Interviewer: The target is methylated-DNA--protein-cysteine methyltransferase from a Moraxellaceae bacterium: MGEKQQAILMALNAIPEGHVTSYGEVARRAGLPGYARMVCRVLRDLPDRSTTPWWRVIRADGRFGMDEDCVAGREQRQRLRAEGVNMSASKVTGPWWQA

The starting binder is a nanobody: EVQLVESGGGLVQPGGSLRLSCAASGYTVSTSYMGWYRQAPGKGREFVAAIASDGFTIYADSVKGRFTISRDNSKNTVYLQMNSLRAEDTAVYYCAAARYINFDFEYWGQGTQVTVSS

Folding the sequences together gives this model.
Amino acid sequence: MGEKQQAILMALNAIPEGHVTSYGEVARRAGLPGYARMVCRVLRDLPDRSTTPWWRVIRADGRFGMDEDCVAGREQRQRLRAEGVNMSASKVTGPWWQA
Amino acid sequence: EVQLVESGGGLVQPGGSLRLSCAASGYTVSTSYMGWYRQAPGKGREFVAAIASDGFTIYADSVKGRFTISRDNSKNTVYLQMNSLRAEDTAVYYCAAARYINFDFEYWGQGTQVTVSS
Repeated sequence: MGEKQQAILMALNAIPEGHVTSYGEVARRAGLPGYARMVCRVLRDLPDRSTTPWWRVIRADGRFGMDEDCVAGREQRQRLRAEGVNMSASKVTGPWWQA
Repeated sequence: EVQLVESGGGLVQPGGSLRLSCAASGYTVSTSYMGWYRQAPGKGREFVAAIASDGFTIYADSVKGRFTISRDNSKNTVYLQMNSLRAEDTAVYYCAAARYINFDFEYWGQGTQVTVSS
């Protein structure tokens, strides 16, 4: 496991329940500003047994990035709703992870 | 070799109940995404329910409140309890398993027929 991947995983696991953050913010908190694409790759490659809260990561504009027609997009919405995150069908309004 | 074997299908009247079972071998149910899909004649395969490795359950809107997915790790088995059955629930039900969180289901059972009819 590479040092960058490990730093991203640590930042992902630090996202508090009931909050969302962006791919870019995860990268920034991992000490890797500009590495948002690597965050996407790390999330895509998570094994089925992972406890990493991938559903808490969304686009910076508040949109989900995954279609509600796919199972992963359905899971993301249902998990965020269960955590009390404020959302419409297409957009999360908050709360966002703040320092 | 991974094998998923469904059972528990049958003929039932509207409003009735059935419990489907999916016994897994060569695959550990407790650490995986497991799911149920269904396919009615002439239609595409439709998501029904899934259970994530941490136990979080996901349902299609059409079955929420009526169906319950669960698992028994000691028997390496996933269940689908189906209550308040309707004619529209008539389908072949398939158990599925995924290696990755993105619900890329790689393993499928043979299916079990559920028929809801008067």

Where do they meet?

Designer: At a target loop around Asp48 and a helix running from Val71 to Ala82. Numbering is sequential along each chain, with no antibody scheme. Every structure and outcome here is a model's prediction, not a lab measurement.

Interviewer: Replacements are always in the binder, and the partners I name are the target's. Step one makes Ser53Ala, Phe56Ile and Tyr59Gln in CDR2. Ser53 hydrogen-bonds to Asp48's backbone, Phe56 rests on Gln78, Arg79 and Ala82, and Tyr59's backbone bonds to Gln78. Is predicted binding better or worse?

Designer: Far worse, so the start remains the running best. The model cannot place this variant reliably. Losing a hydroxyl and an aromatic face may both matter.

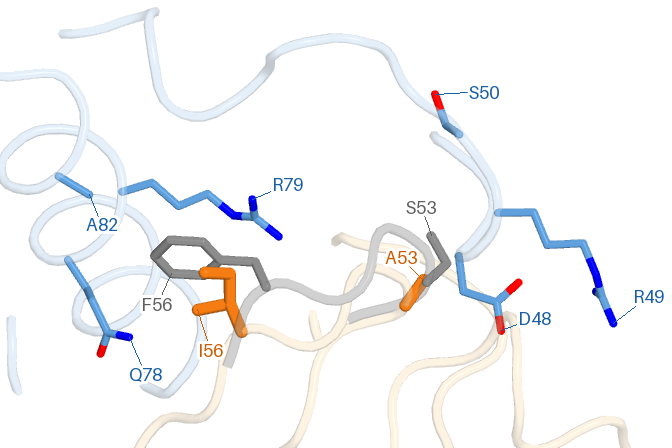
Phe56Ile and Ser53Ala near target Asp48, Gln78 and Arg79, with old side chains gray, new ones orange and target residues blue. Here and below, any dashes link polar atoms that lie close in one sampled model; the description keeps to bonds found in a majority of the models.

Interviewer: Next come Tyr33Ala, Ser53Ile and Arg99Phe. Tyr33, in CDR1, touches Asp48 and hydrogen-bonds to Glu75, while Ser53 and the backbone of CDR3's Arg99 bond to Asp48. Likely stickier?

Designer: No, predicted to be far less sticky, with no dependable pose. All three polar side chains become nonpolar beside acidic target residues, which plausibly hurts.

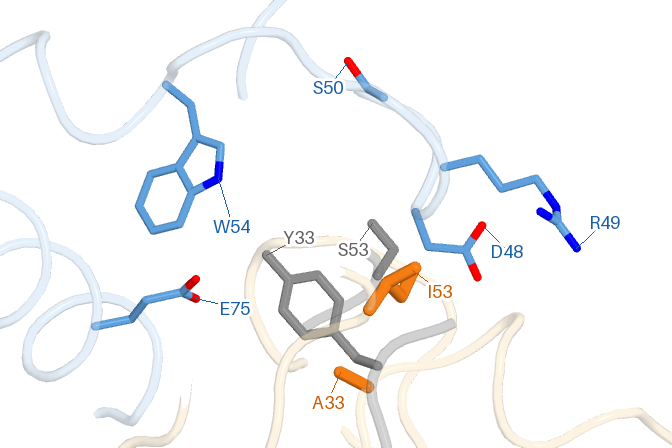
Ser53Ile and Tyr33Ala beside target Asp48 and Glu75.

Interviewer: Now Ile58Val, Tyr100Arg and Phe103Leu. Ile58 lies against Arg74 and Glu75, Tyr100 grazes Asp45 through Asp48, and Phe103 covers Val71, Ala72 and Glu75. Weaker or stronger?

Designer: Stronger in the model, and this becomes the running best. Val58 keeps both partners, Arg100 makes a backbone hydrogen bond with Asp48, and Leu103 touches only Val71. Positive charge may suit the acidic loop, but no replacement is isolated.

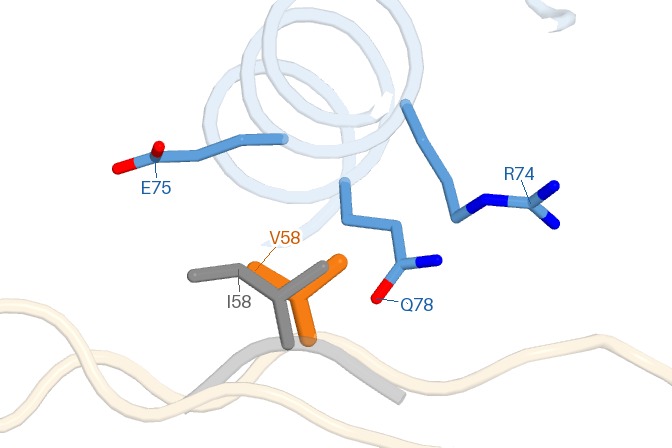
Ile58Val against target Arg74, Glu75 and Gln78.

Interviewer: Take Thr31Glu, Leu103Phe and Phe105Leu. Thr31 touches Arg49, Leu103 touches Val71, and Phe105 has no stable partner. True or false: these would cost binding.

Designer: True, the prediction is a loss. Glu31 still meets Arg49, Phe103 meets Val71 and Leu105 stays free, so the contacts don't explain it.

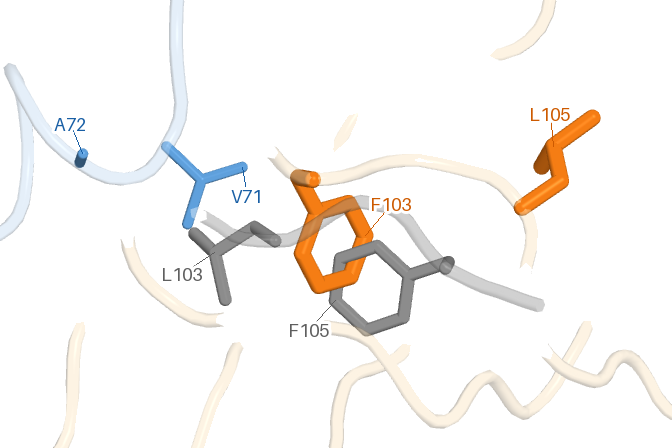
Leu103Phe and Phe105Leu near target Val71 and Ala72.

Interviewer: What is the net effect of Val58Ile alone, where valine sits against Arg74 and Glu75?

Designer: Essentially none is predicted, so Val58 stays. Isoleucine keeps the same partners, and the binder's Phe105 picks up Val71. Either branched side chain seems adequate for covering the nonpolar stems of those charged residues.

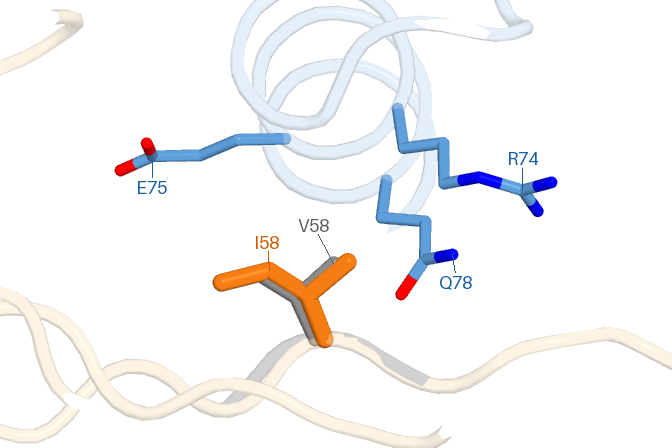
Val58Ile beside target Arg74, Glu75 and Gln78.

Interviewer: Consider Tyr33Trp, Asp54Thr and Leu103Ile. Tyr33 now touches Val71 and bonds to Glu75, Asp54 forms a salt bridge with Arg79, and Leu103 meets Val71. Is this a stronger binder than the running best?

Designer: No, it is predicted to be far weaker, and its placement is uncertain. Threonine cannot form that salt bridge, and tryptophan lacks tyrosine's hydroxyl; either could contribute.

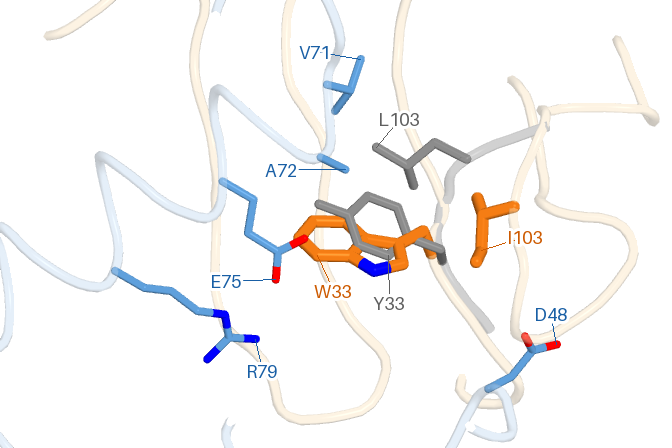
Tyr33Trp and Leu103Ile, laid onto the earlier design's pose, near target Val71 and Glu75.

Interviewer: I'm weighing Tyr33Arg, Asn102Glu and Leu103Phe. Tyr33 holds Val71 and Glu75, Asn102 has no regular partner, and Leu103 touches Val71. Better or worse?

Designer: Neither; predicted binding is about the same, and the running best stands. Arg33 forms salt bridges with Asp48 and Glu75, and Glu102 reaches Arg44 and Met66. Phe103 loses Val71, which the binder's Phe105 takes up. Gains and losses may cancel.

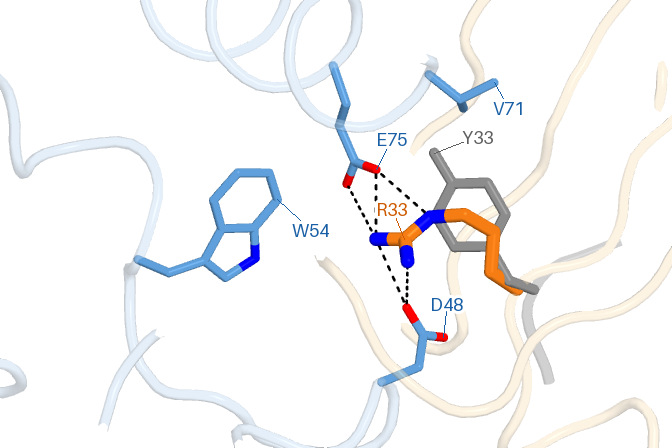
Tyr33Arg with target Asp48, Val71 and Glu75.

Interviewer: How about Tyr59Arg, Arg99Gly and Arg100Ile? Tyr59 and Arg100 make backbone hydrogen bonds with Gln78 and Asp48 respectively, and Arg99 brushes Asp48. Likely stickier?

Designer: No, far less sticky by prediction, and no trustworthy complex emerges. CDR3 gives up two positive charges near an acidic loop, and glycine may loosen it, though the causes can't be separated.

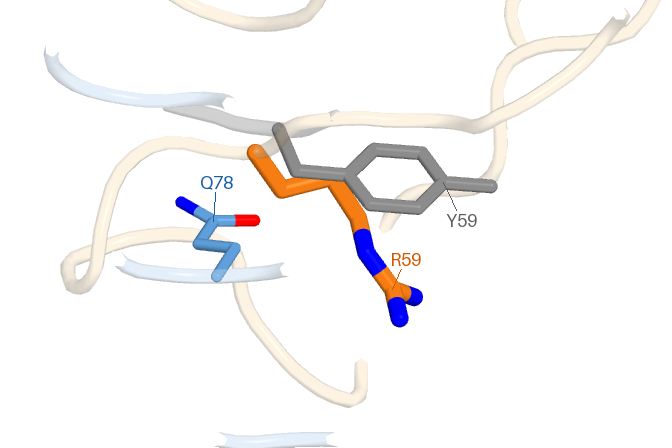
Tyr59Arg beside target Gln78.

Interviewer: Phe56 lies across Gln78, Arg79 and Ala82. Weaker or stronger with Phe56Leu alone?

Designer: Much weaker in the model, which finds no convincing pose. Leucine is still hydrophobic, so this stretch of helix probably needs the flat phenyl ring. That fits the earlier variant carrying isoleucine here.

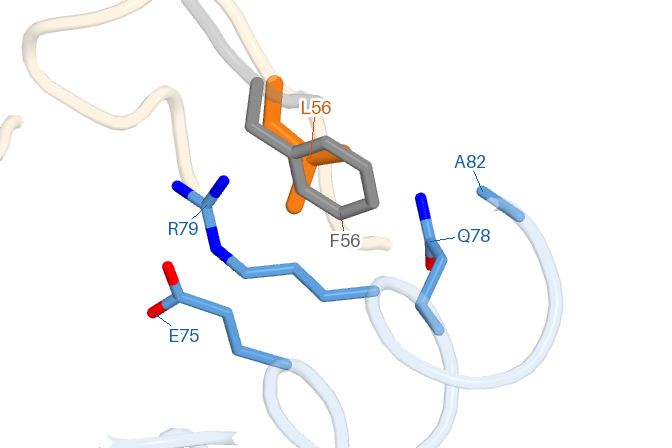
Phe56Leu against target Glu75, Gln78, Arg79 and Ala82.

Interviewer: Next are Val58Ile, Arg100Tyr and Asn102Leu. Val58 touches Arg74 and Glu75, Arg100 bonds to Asp48, and Asn102 is unengaged. True or false: these would cost binding.

Designer: False; predicted binding rises, giving a new running best. Ile58 keeps its partners, Tyr100 rests on Asp45, and Leu102 settles against the target's Leu43 and Trp54. The binder's Tyr27 also gains a hydrogen bond to Asp48. Covering that hydrophobic patch is a plausible reason, since Val58Ile alone was neutral, but Tyr100 could share the credit.

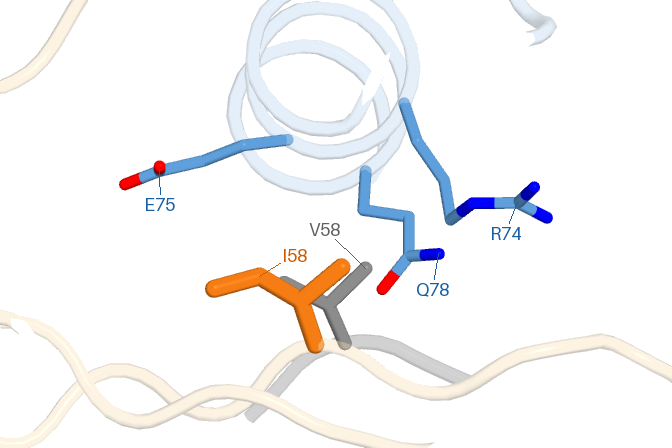
Val58Ile next to target Arg74, Glu75 and Gln78.

Interviewer: Now Ser53Arg, Phe56Trp and Tyr100Trp. Ser53 bonds to the backbones of Asp48 and Ser50 and touches Arg49, Phe56 covers Glu75, Gln78 and Arg79, and Tyr100 meets Asp45. What is the net effect?

Designer: A large predicted loss. Arg53 bonds to the Pro47 and Asp48 backbones, Trp56 adds Ala82, and Trp100 shifts to Leu46 through Asp48. But the binder's Tyr27 loses its bond to Asp48, and Tyr33 loses Asp48 and Val71. The extra bulk may displace these neighbors.

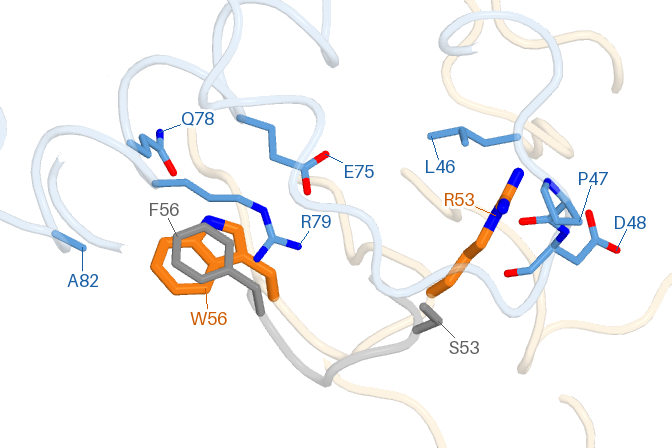
Phe56Trp and Ser53Arg near target Pro47, Asp48, Gln78 and Arg79.

Interviewer: Take Tyr27Leu, Tyr33Arg and Tyr100His. CDR1's Tyr27 bonds to Asp48, Tyr33 spans Asp48, Val71 and Glu75, and Tyr100 touches Asp45. Is this variant stronger?

Designer: No, weaker as modelled. Arg33 again bridges Asp48 and Glu75, and His100 touches Asp45 and Pro47. Leu27 loses contact, and the binder's Tyr59 loses its bond to Gln78. Arg33 appeared in a neutral variant earlier, so I suspect the missing hydroxyl at 27, without proof.

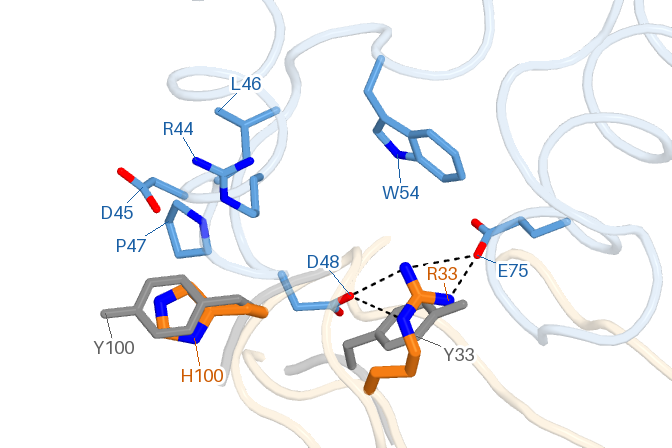
Tyr33Arg and Tyr100His near target Asp45, Pro47, Asp48 and Glu75.

Interviewer: Suppose I order Tyr27His, Asp54Gln and Tyr100Lys, where the current partners are Asp48, Arg79 and Asp45 respectively. Better or worse?

Designer: Far worse, the model says. His27 disengages, Gln54 trades the salt bridge for a hydrogen bond to Ser50's backbone, and Lys100 only skims the target. Both variants that neutralize the binder's Asp54 fare badly, suggesting its charge matters, though each has other replacements.

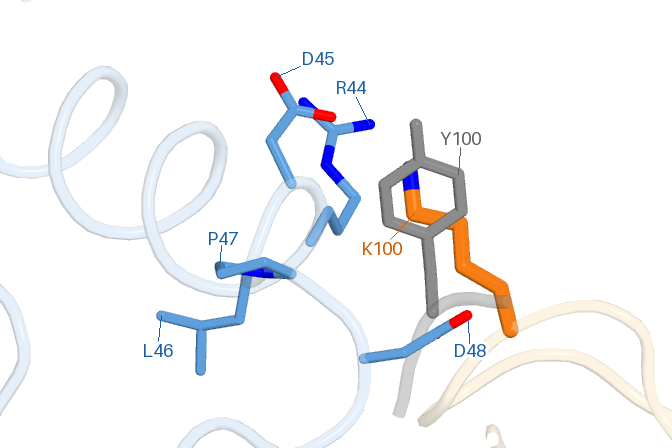
Tyr100Lys alongside target Arg44 through Asp48.

Interviewer: Ser53 bonds to the backbones of Asp48 and Ser50 and touches Arg49. Is Ser53Tyr likely to make the binder stickier?

Designer: No, it is expected to be far less sticky. Tyr53 lies against Arg49 and Thr51 without those bonds, and the binder's Tyr27 loses its bond to Asp48. The spot apparently needs a side chain both small and polar, consistent with the alanine, isoleucine and arginine variants.

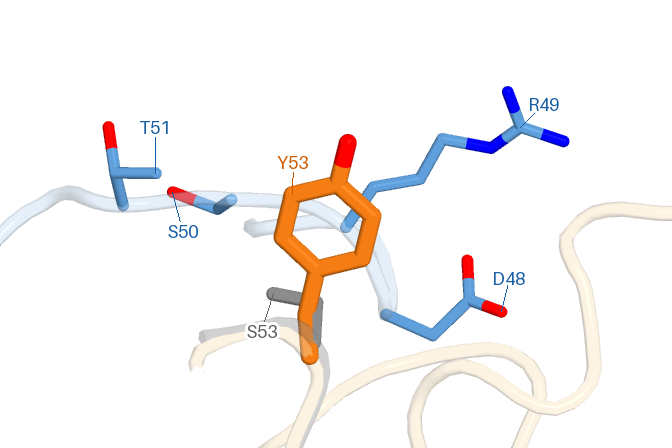
Ser53Tyr beside target Asp48, Arg49, Ser50 and Thr51.

Interviewer: Tyr59 bonds to Gln78 through its backbone. Weaker or stronger with Tyr59Trp?

Designer: Stronger by prediction, and it becomes the running best. Trp59 makes the same backbone bond, so the contacts leave the gain unexplained. The larger ring might steady this edge of CDR2.

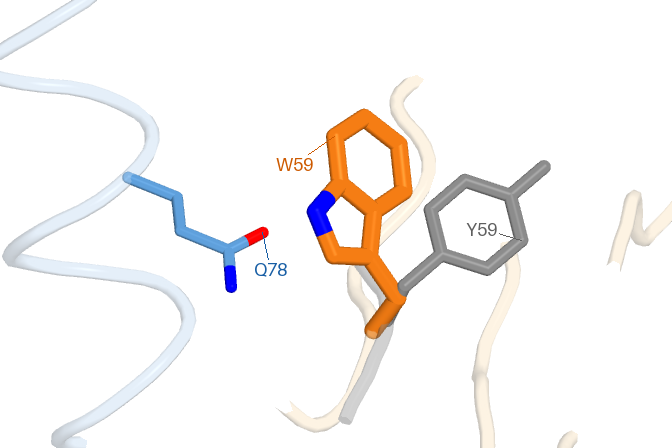
Tyr59Trp beside target Gln78.

Interviewer: Consider Trp59Tyr, Leu102Ser and Glu106Asp. Trp59 bonds to Gln78, Leu102 covers Leu43 and Trp54, and Glu106 has no lasting contact. True or false: these would cost binding.

Designer: True, a large loss is predicted. Tyr59 keeps the backbone bond and Asp106 stays free. Ser102 bonds to Arg44's backbone but leaves the hydrophobic patch, which probably adds to the cost of undoing the tryptophan.

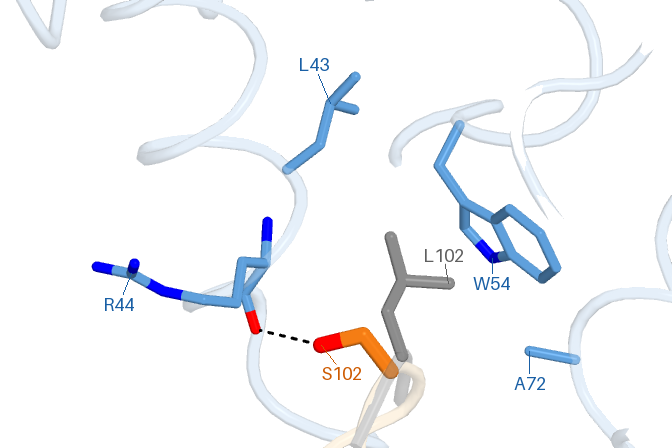
Leu102Ser near target Leu43, Arg44 and Trp54.

Interviewer: Ile101, in CDR3, nestles against Pro47, Asp48, Ser50 and Trp54, and its backbone bonds to Leu46's. What is the net effect of Ile101Gly?

Designer: A large computed loss. Gly101 hardly reaches Asp48, and the binder's Tyr27 and Tyr33 lose that residue too. Isoleucine seems to anchor the target loop where CDR1 can reach it.

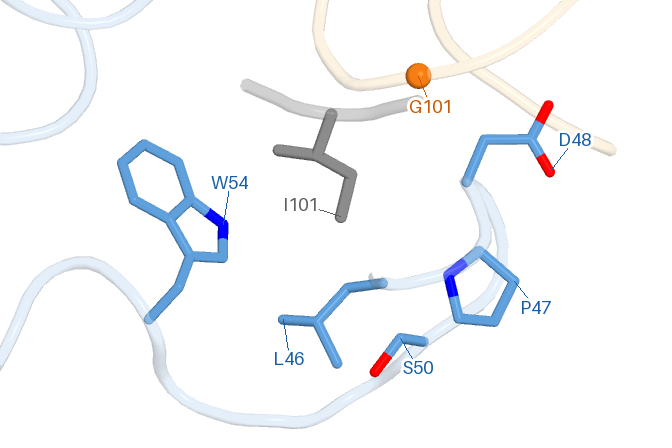
Ile101Gly near target Leu46, Pro47, Asp48, Ser50 and Trp54.

Interviewer: Which design is best overall?

Designer: The one from the Tyr59Trp step: EVQLVESGGGLVQPGGSLRLSCAASGYTVSTSYMGWYRQAPGKGREFVAAIASDGFTIWADSVKGRFTISRDNSKNTVYLQMNSLRAEDTAVYYCAAARYILLDFEYWGQGTQVTVSS

It differs from the start by Tyr59Trp, Asn102Leu and Phe103Leu, since positions 58 and 100 return to their original residues. It is predicted to bind far better, with a confidently modelled interface.

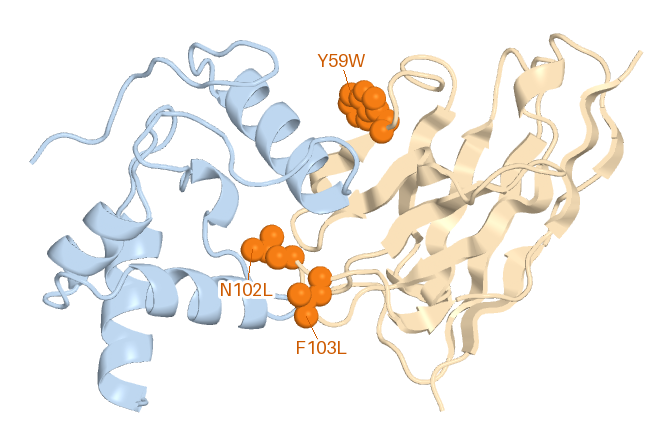
The whole final complex, with the target pale blue, the binder pale orange and side chains that differ from the start as orange spheres.

Interviewer: So what does this target want from a binder?

Designer: At the target loop, the predictions favor hydrophobic side chains, the binder's Ile101 and Leu102, covering the patch around the target's Trp54. They favor hydrogen-bond donors around Asp48, including tyrosine at binder position 27 and a small serine at 53. Binder Tyr33 links that loop to the helix at Glu75.

Along the helix, they favor phenylalanine at binder position 56, aspartate at 54 facing Arg79, isoleucine or valine at 58, and tryptophan at 59. In the final model, the binder's framework Phe47 and Asp61 also engage Arg74, and its Phe105 covers Val71.

The clearest things to avoid, each shown by a single replacement, are a bulky ring at 53, leucine in place of the ring at 56, and a missing side chain at 101. Combined replacements also argue, less firmly, against removing the charge at 54, the tyrosine at 27 or the leucine at 102.